Designing a minibinder against a Vibrio JAB domain-containing protein

A tyrosine on one of the target's helices is the landmark of this site, offering a binder both an aromatic ring and a hydroxyl group. The target is a JAB domain-containing protein from Vibrio, possibly one domain of it, and the binder is a helical protein of 71 residues. All structures and binding changes here come from a computer model judging predicted interfaces, not from measurement.

Target sequence: MFEQEAMREHPNECCAIVYNDKLHITKNAATDKRAAFLIPRLKMLEAYKSNTGLQRVIHSHTMTNEQPSEQDLQGMRSTNCPWSIYSTMTKAWYHSDEDENEGIFPR

Starting binder: QIREDLEELRERAERAKRTGDRKEIRRLAWGYRQFLAAQRTEEDAKEVSEEEEEEIRREALEMLRMLERAQ

This is the structural model for those sequences.
Amino acid sequence: MFEQEAMREHPNECCAIVYNDKLHITKNAATDKRAAFLIPRLKMLEAYKSNTGLQRVIHSHTMTNEQPSEQDLQGMRSTNCPWSIYSTMTKAWYHSDEDENEGIFPR
Amino acid sequence: QIREDLEELRERAERAKRTGDRKEIRRLAWGYRQFLAAQRTEEDAKEVSEEEEEEIRREALEMLRMLERAQ
């Protein structure tokens, strides 16, 4: 579901969040959607006040592979939740909670 | 309703500062940065006027700066 939306939004970054154990694909509220993603204000509030809180951040890269940028790494540290990144170029996923499969021994 | 949600977050932020909960401080700060940077969407516009949004953004910026200093 997210992969299909990410391909449709290309070359804009597609984004989503998980809360209440459900995926919520959102509009990308960034000024430059090809270079960044921002979750819409109302969705951010809903996630933060939900029973589960923010459980996962998901976004796409459209011009690079699925590896996190420095900004992504900062967000991962700040939110203290798993992140997932899908690249519409490589059609591959990065999941921060599966680092042992991807991070130390590159493909 | 958006103001009620923001007041709830304000209370969480003040509590996190008071208790020294650095994980919560960072988490809330990230949320406020997203909130402040996000462009107004059509869905947002149904809930708040542009004038109200400017006021809310100013309040949110104060909260973010408080949280950043508390880290």

The tyrosine is the target's Y48. It shares its helix with the hydrophobic L42, M44 and L45 and the positively charged R41 and K49, while S78, T79 and N80 form another part of the site. The binder faces these mainly with its first two helices. Each candidate is made from the current lead, the best design so far, and compared with it. Mutations always refer to the binder.

1. Q: What effect does T41->D have on binding to the target? A: A very favourable one, with predicted binding much improved. The loop threonine rests against the target's P40, which the aspartate only grazes. Elsewhere, binder D44 forms a salt bridge with target R41 and binder K23 meets target N80. Against that, binder R40 comes near the similarly charged target R41, and the backbones of binder F35 and A38 lose their hydrogen bonds to it. The benefit may come from the loop resettling beside a positive patch. The mutation is carried forward.

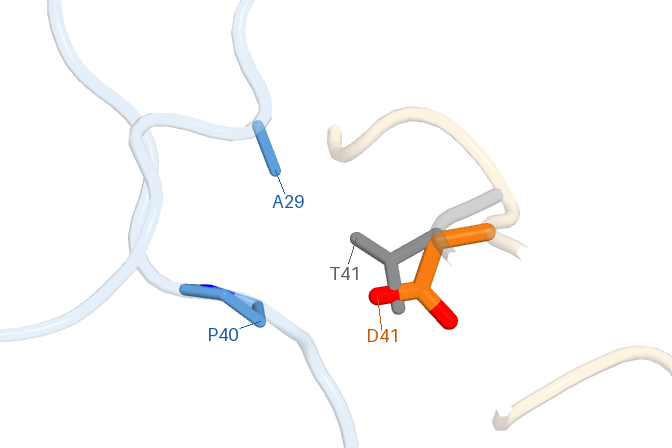
T41->D near the target's A29 and P40, with the old side chain gray, the new one orange and target residues blue. Dashes in these pictures mark polar contacts in a single prediction; the text goes by what most predictions agree on, which may be fewer bonds.

2. Q: After G31->F + A38->V, does the binder attach better than before? A: Yes, it is predicted to attach better. In helix 2, glycine offers only a backbone hydrogen bond to target Y48, whereas phenylalanine lies against M44, L45 and Y48. In the following loop, valine turns alanine's glancing touches into firmer contact with the target's A29, L38 and R41. Binder D41 also pairs with target K27, though some contacts with Y48 and A29 are lost elsewhere. Both larger side chains plausibly bury more hydrophobic surface, but their shares cannot be separated. Both join the current lead.

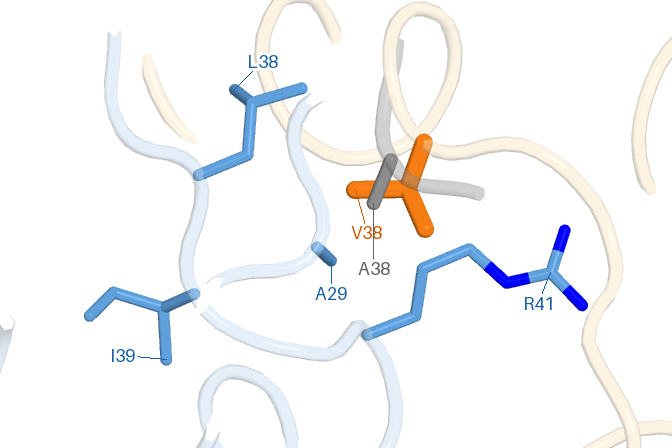
A38->V beside the target's A29, L38, I39 and R41.

3. Q: Would R12->F help or hurt the interaction? A: It is predicted to hurt badly. This arginine in helix 1 donates a hydrogen bond to the backbone of target Y48. Phenylalanine has no side-chain donor and finds no lasting contact. Binder L9 and R27 regain their hold on Y48, but that apparently cannot replace the polar link. R12 stays.

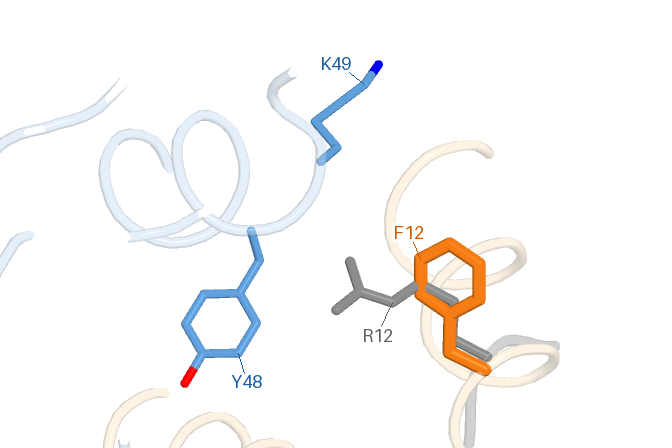
R12->F by the target's Y48 and K49.

4. Q: Can I order K23->I without worrying about losing binding? A: By the prediction, yes: binding should hold steady. The lysine in helix 2 brushes the target's S78 and N80, while isoleucine sits more firmly against N80. Binder R27 adds a hydrogen bond to the backbone of target L54. Neither brings a clear advantage, so the current lead is unchanged.

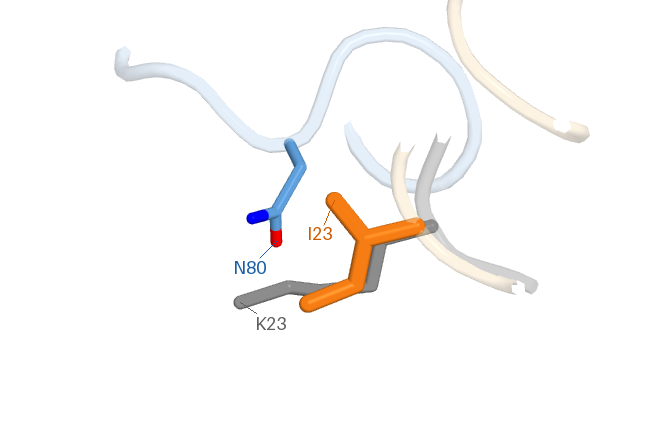
K23->I next to the target's N80.

5. Q: How does I2->M affect binding? A: Favourably, as computed binding improves. At the start of helix 1, isoleucine touches the target's L42 and L45, while methionine keeps only L42. A flexible, unbranched side chain might fit that leucine more comfortably, but the contacts do not explain the gain. This candidate becomes the current lead.

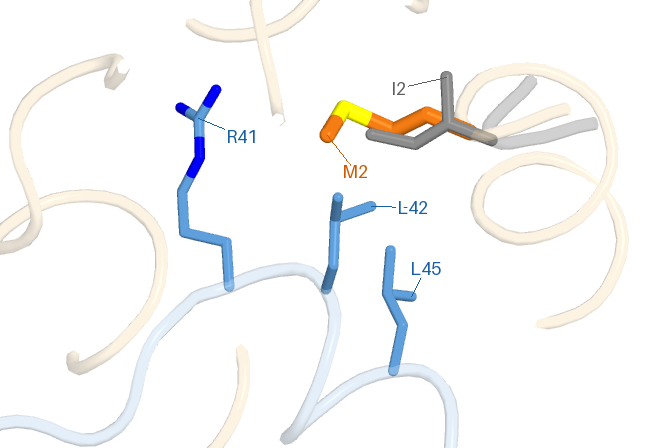
I2->M near the target's R41, L42 and L45.

6. Q: Does L9->I make the binder attach better? A: No, it is expected to attach about as before. Leucine in helix 1 leans on target L45, and isoleucine just skims L45, Y48 and K49. The position seems to accept either hydrophobic shape, even with looser contact. L9 is retained.

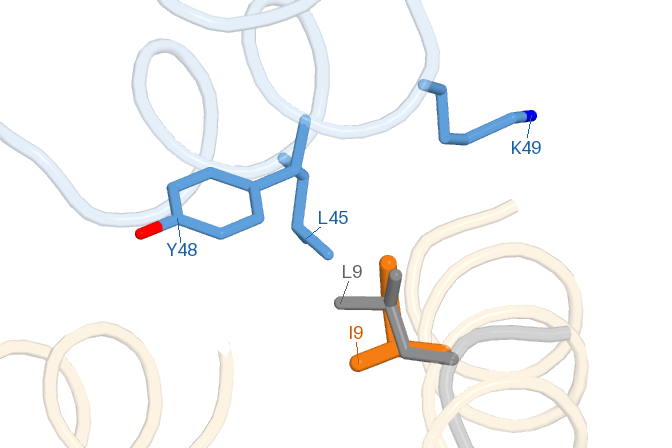
L9->I facing the target's L45, Y48 and K49.

7. Q: Would R12->H + R27->Q help or hurt? A: Hurt, and by a wide margin in the model. Histidine touches and hydrogen-bonds to target Y48, but arginine's bond to that residue's backbone is gone. In helix 2, R27 rests on target T79 and uses its own backbone to bond with Y48 and S78. Glutamine trades these for a hydrogen bond to the backbone of T79. Binder R26 also leaves S78 and F31 leaves Y48, despite new backbone bonds to target R41. Helix 2 may have shifted, but neither mutation can be blamed alone. Both are dropped.

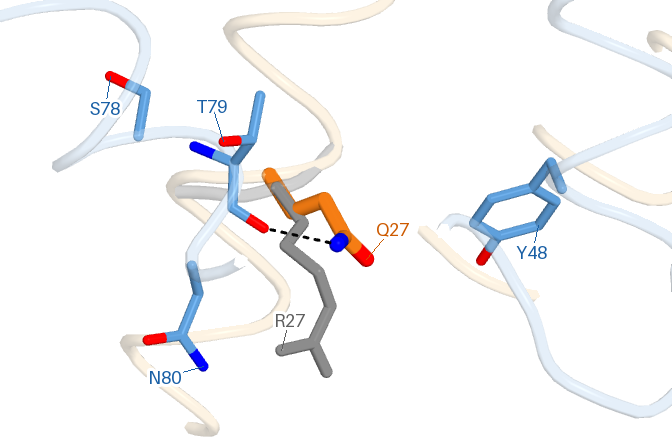
R27->Q among the target's Y48, S78, T79 and N80.

8. Q: Can I order E68->R without losing binding? A: Yes, predicted binding holds steady. Neither glutamate nor arginine at this spot in helix 4 makes lasting contact with the target, which probably explains why reversing the charge matters so little. The current lead stands.

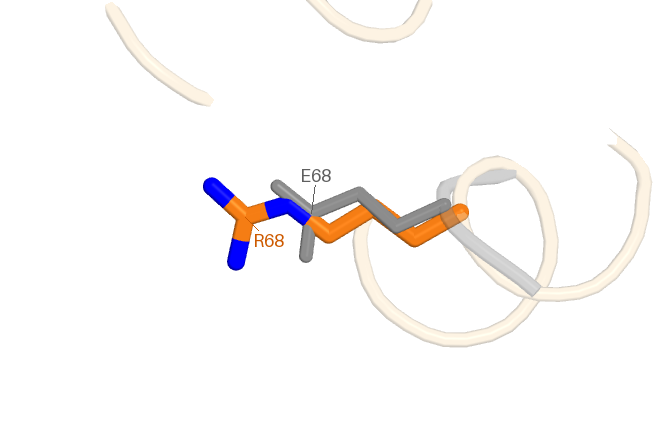
E68->R, with no target residue close enough to be drawn.

9. Q: What is the effect of R33->E? A: Neutral, with computed binding essentially unaltered. The arginine in helix 2 hydrogen-bonds to target S78, and glutamate has no regular partner on the target. That bond therefore looks dispensable, at least with another charged residue in its place. The mutation is not kept.

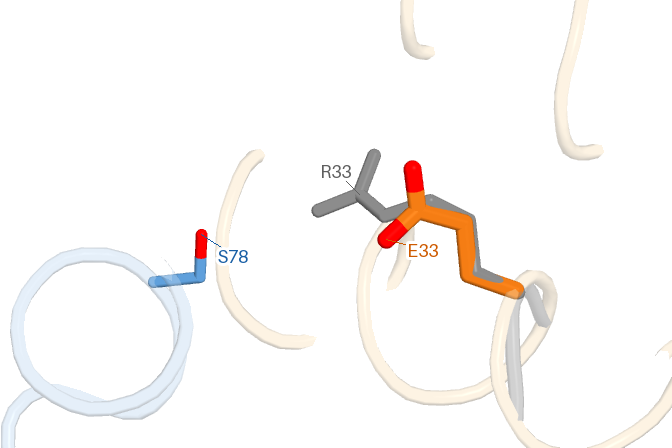
R33->E near the target's S78.

10. Q: With L9->I + Q71->L, does the binder attach better? A: No, the model has it attaching about as before. Isoleucine again swaps leucine's contact with target L45 for light touches on L45, Y48 and K49. Position 71, the binder's last residue, stays clear of the target as glutamine or leucine, so the added hydrophobic group has nothing there to cover. Neither mutation is carried forward.

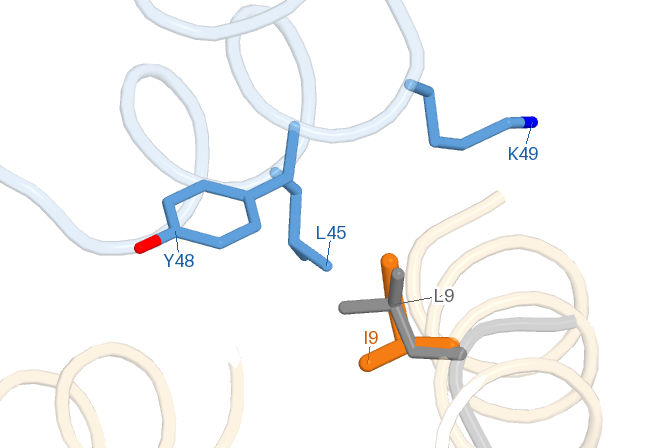
L9->I alongside the target's L45, Y48 and K49.

11. Q: Would R33->F help or hurt the interaction? A: The prediction is that it hurts greatly. Phenylalanine gives up the hydrogen bond to target S78 and gains no partner. Glutamate lost that bond without penalty, so the cause probably lies elsewhere. Here the backbone bond between binder R27 and target S78 also goes, as does the salt bridge from binder D41 to target K27, while new contacts form with target R41 and Y48. The bulky ring may disturb how the binder sits. R33 remains.

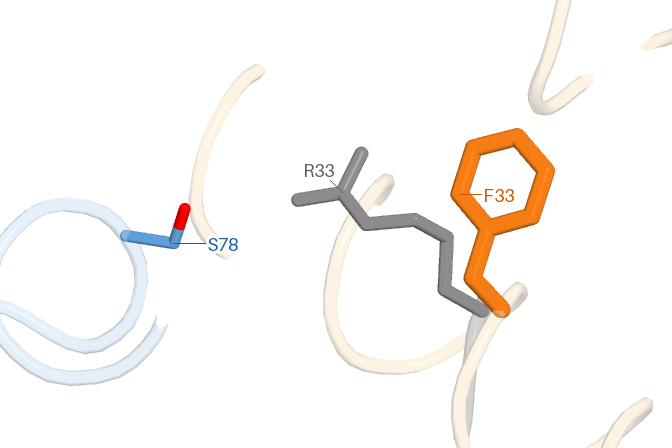
R33->F close to the target's S78.

12. Q: Can I order R12->L + V38->K without worrying about binding? A: No, predicted binding drops sharply. The model cannot place this candidate reliably, so its new contacts are unknown. Leucine cannot make R12's hydrogen bond to the backbone of target Y48. Lysine would bring a positive charge to where V38 nestles against the target's A29, L38 and positively charged R41. Either could be harmful, and both are discarded.

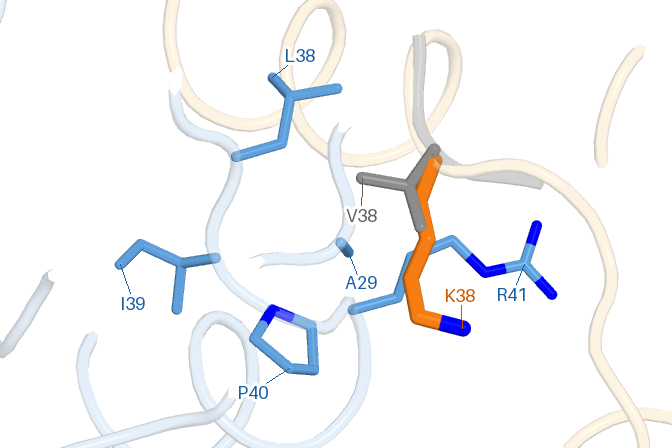
V38->K, laid onto the earlier design's pose, by the target's A29, L38, I39, P40 and R41.

13. Q: What does K23->I do now that the current lead carries M2? A: Its predicted effect is neutral. Lysine and isoleucine both lie against target N80, and binder R27 picks up a hydrogen bond to the backbone of target T79. The contact with N80 appears not to need a charge. K23 stays.

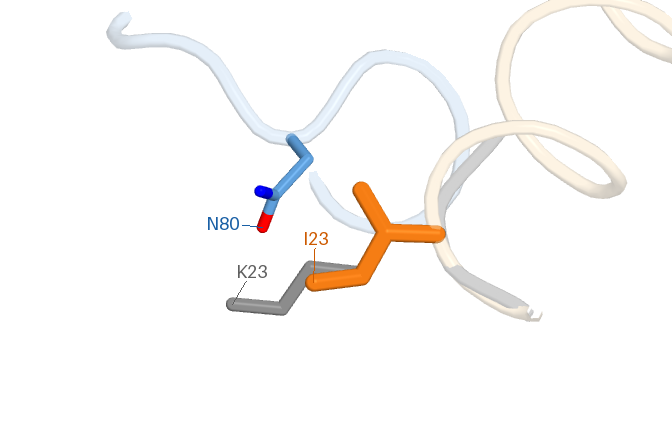
K23->I against the target's N80.

14. Q: After E8->Q, does the binder attach better? A: No, computed binding is about as before. Glutamate in helix 1 forms a salt bridge with target K49, which the uncharged glutamine cannot keep. Binder D5 also pairs with K49 in the current lead, perhaps making E8 redundant. The mutation is not adopted.

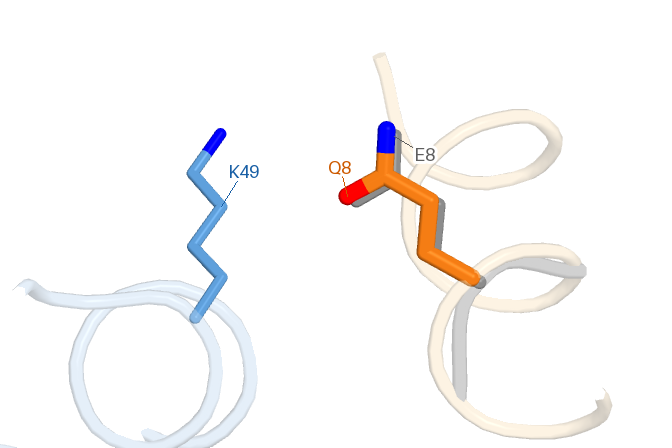
E8->Q near the target's K49.

15. Q: Would F31->L help or hurt? A: It hurts severely in the prediction. Phenylalanine spans the target's M44, L45 and Y48, and with leucine the model finds no trustworthy arrangement of the complex. This suggests that the broad ring matters in the current lead and that hydrophobicity alone is not enough, though the earlier designs with glycine here did dock. F31 is kept.

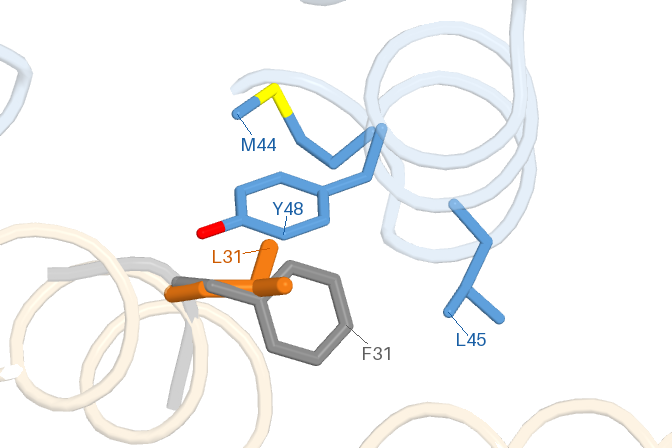
F31->L at the target's M44, L45 and Y48.

16. Q: Can I order L6->Y without losing binding? A: No, binding is expected to fall steeply. Leucine in helix 1 sits against target L45, while tyrosine makes no stable contact. Binder L9 moves from L45 to Y48 and binder E8 loses its salt bridge with K49, though V38 gains a backbone bond to target R41. The larger ring probably fits poorly and nudges helix 1 out of place. The current lead is unchanged.

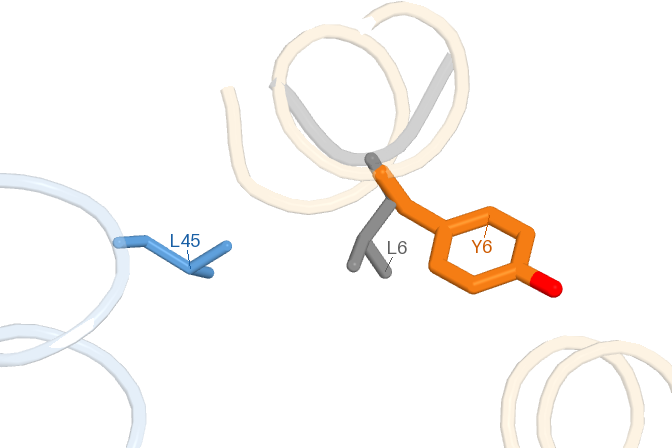
L6->Y beside the target's L45.

The best design overall is candidate 5, carrying I2->M + G31->F + A38->V + T41->D. It is predicted to bind far better than the starting binder, and its interface is modelled with confidence.

Final binder: QMREDLEELRERAERAKRTGDRKEIRRLAWFYRQFLAVQRDEEDAKEVSEEEEEEIRREALEMLRMLERAQ

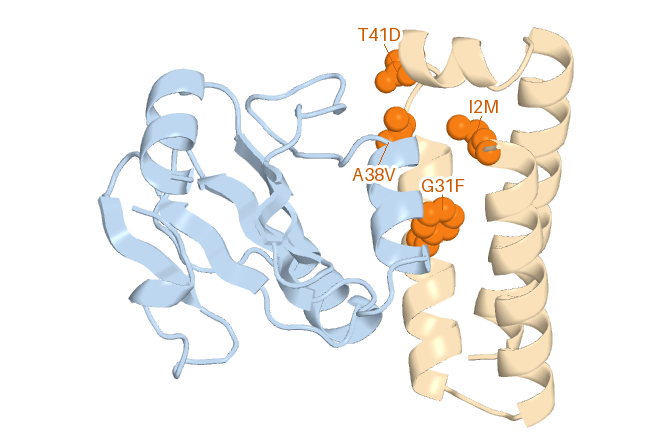
The whole final complex, with the target pale blue, the binder pale orange and the side chains that differ from the start as orange spheres.

So what does this target want from a binder? The predictions favor a close-fitting hydrophobic centre: an aromatic ring at binder position 31 over the target's M44, L45 and Y48, leucine at 6 against L45, and methionine at 2 against L42. Valine at 38 suits the target's A29 and L38, although it was only introduced together with F31. Binder W30 reaches from target M44 to W83 but is never varied.

Around that centre, the predictions favor arginine at 12, bonded to the backbone of target Y48, and aspartate at 41, near target K27. Binder R27 links target Y48 and S78 and is best left alone, though it is never tested singly. The acidic binder residues D5, D44 and E53, also unvaried, complement the target's K49 and R41.

Binder positions 8, 9, 23, 68 and 71 tolerate the mutations tried, and 33 accepts either charge. The changes to avoid, by these predictions, are aromatic rings at 6, 12 or 33, leucine at 31, and the paired mutations that remove R12.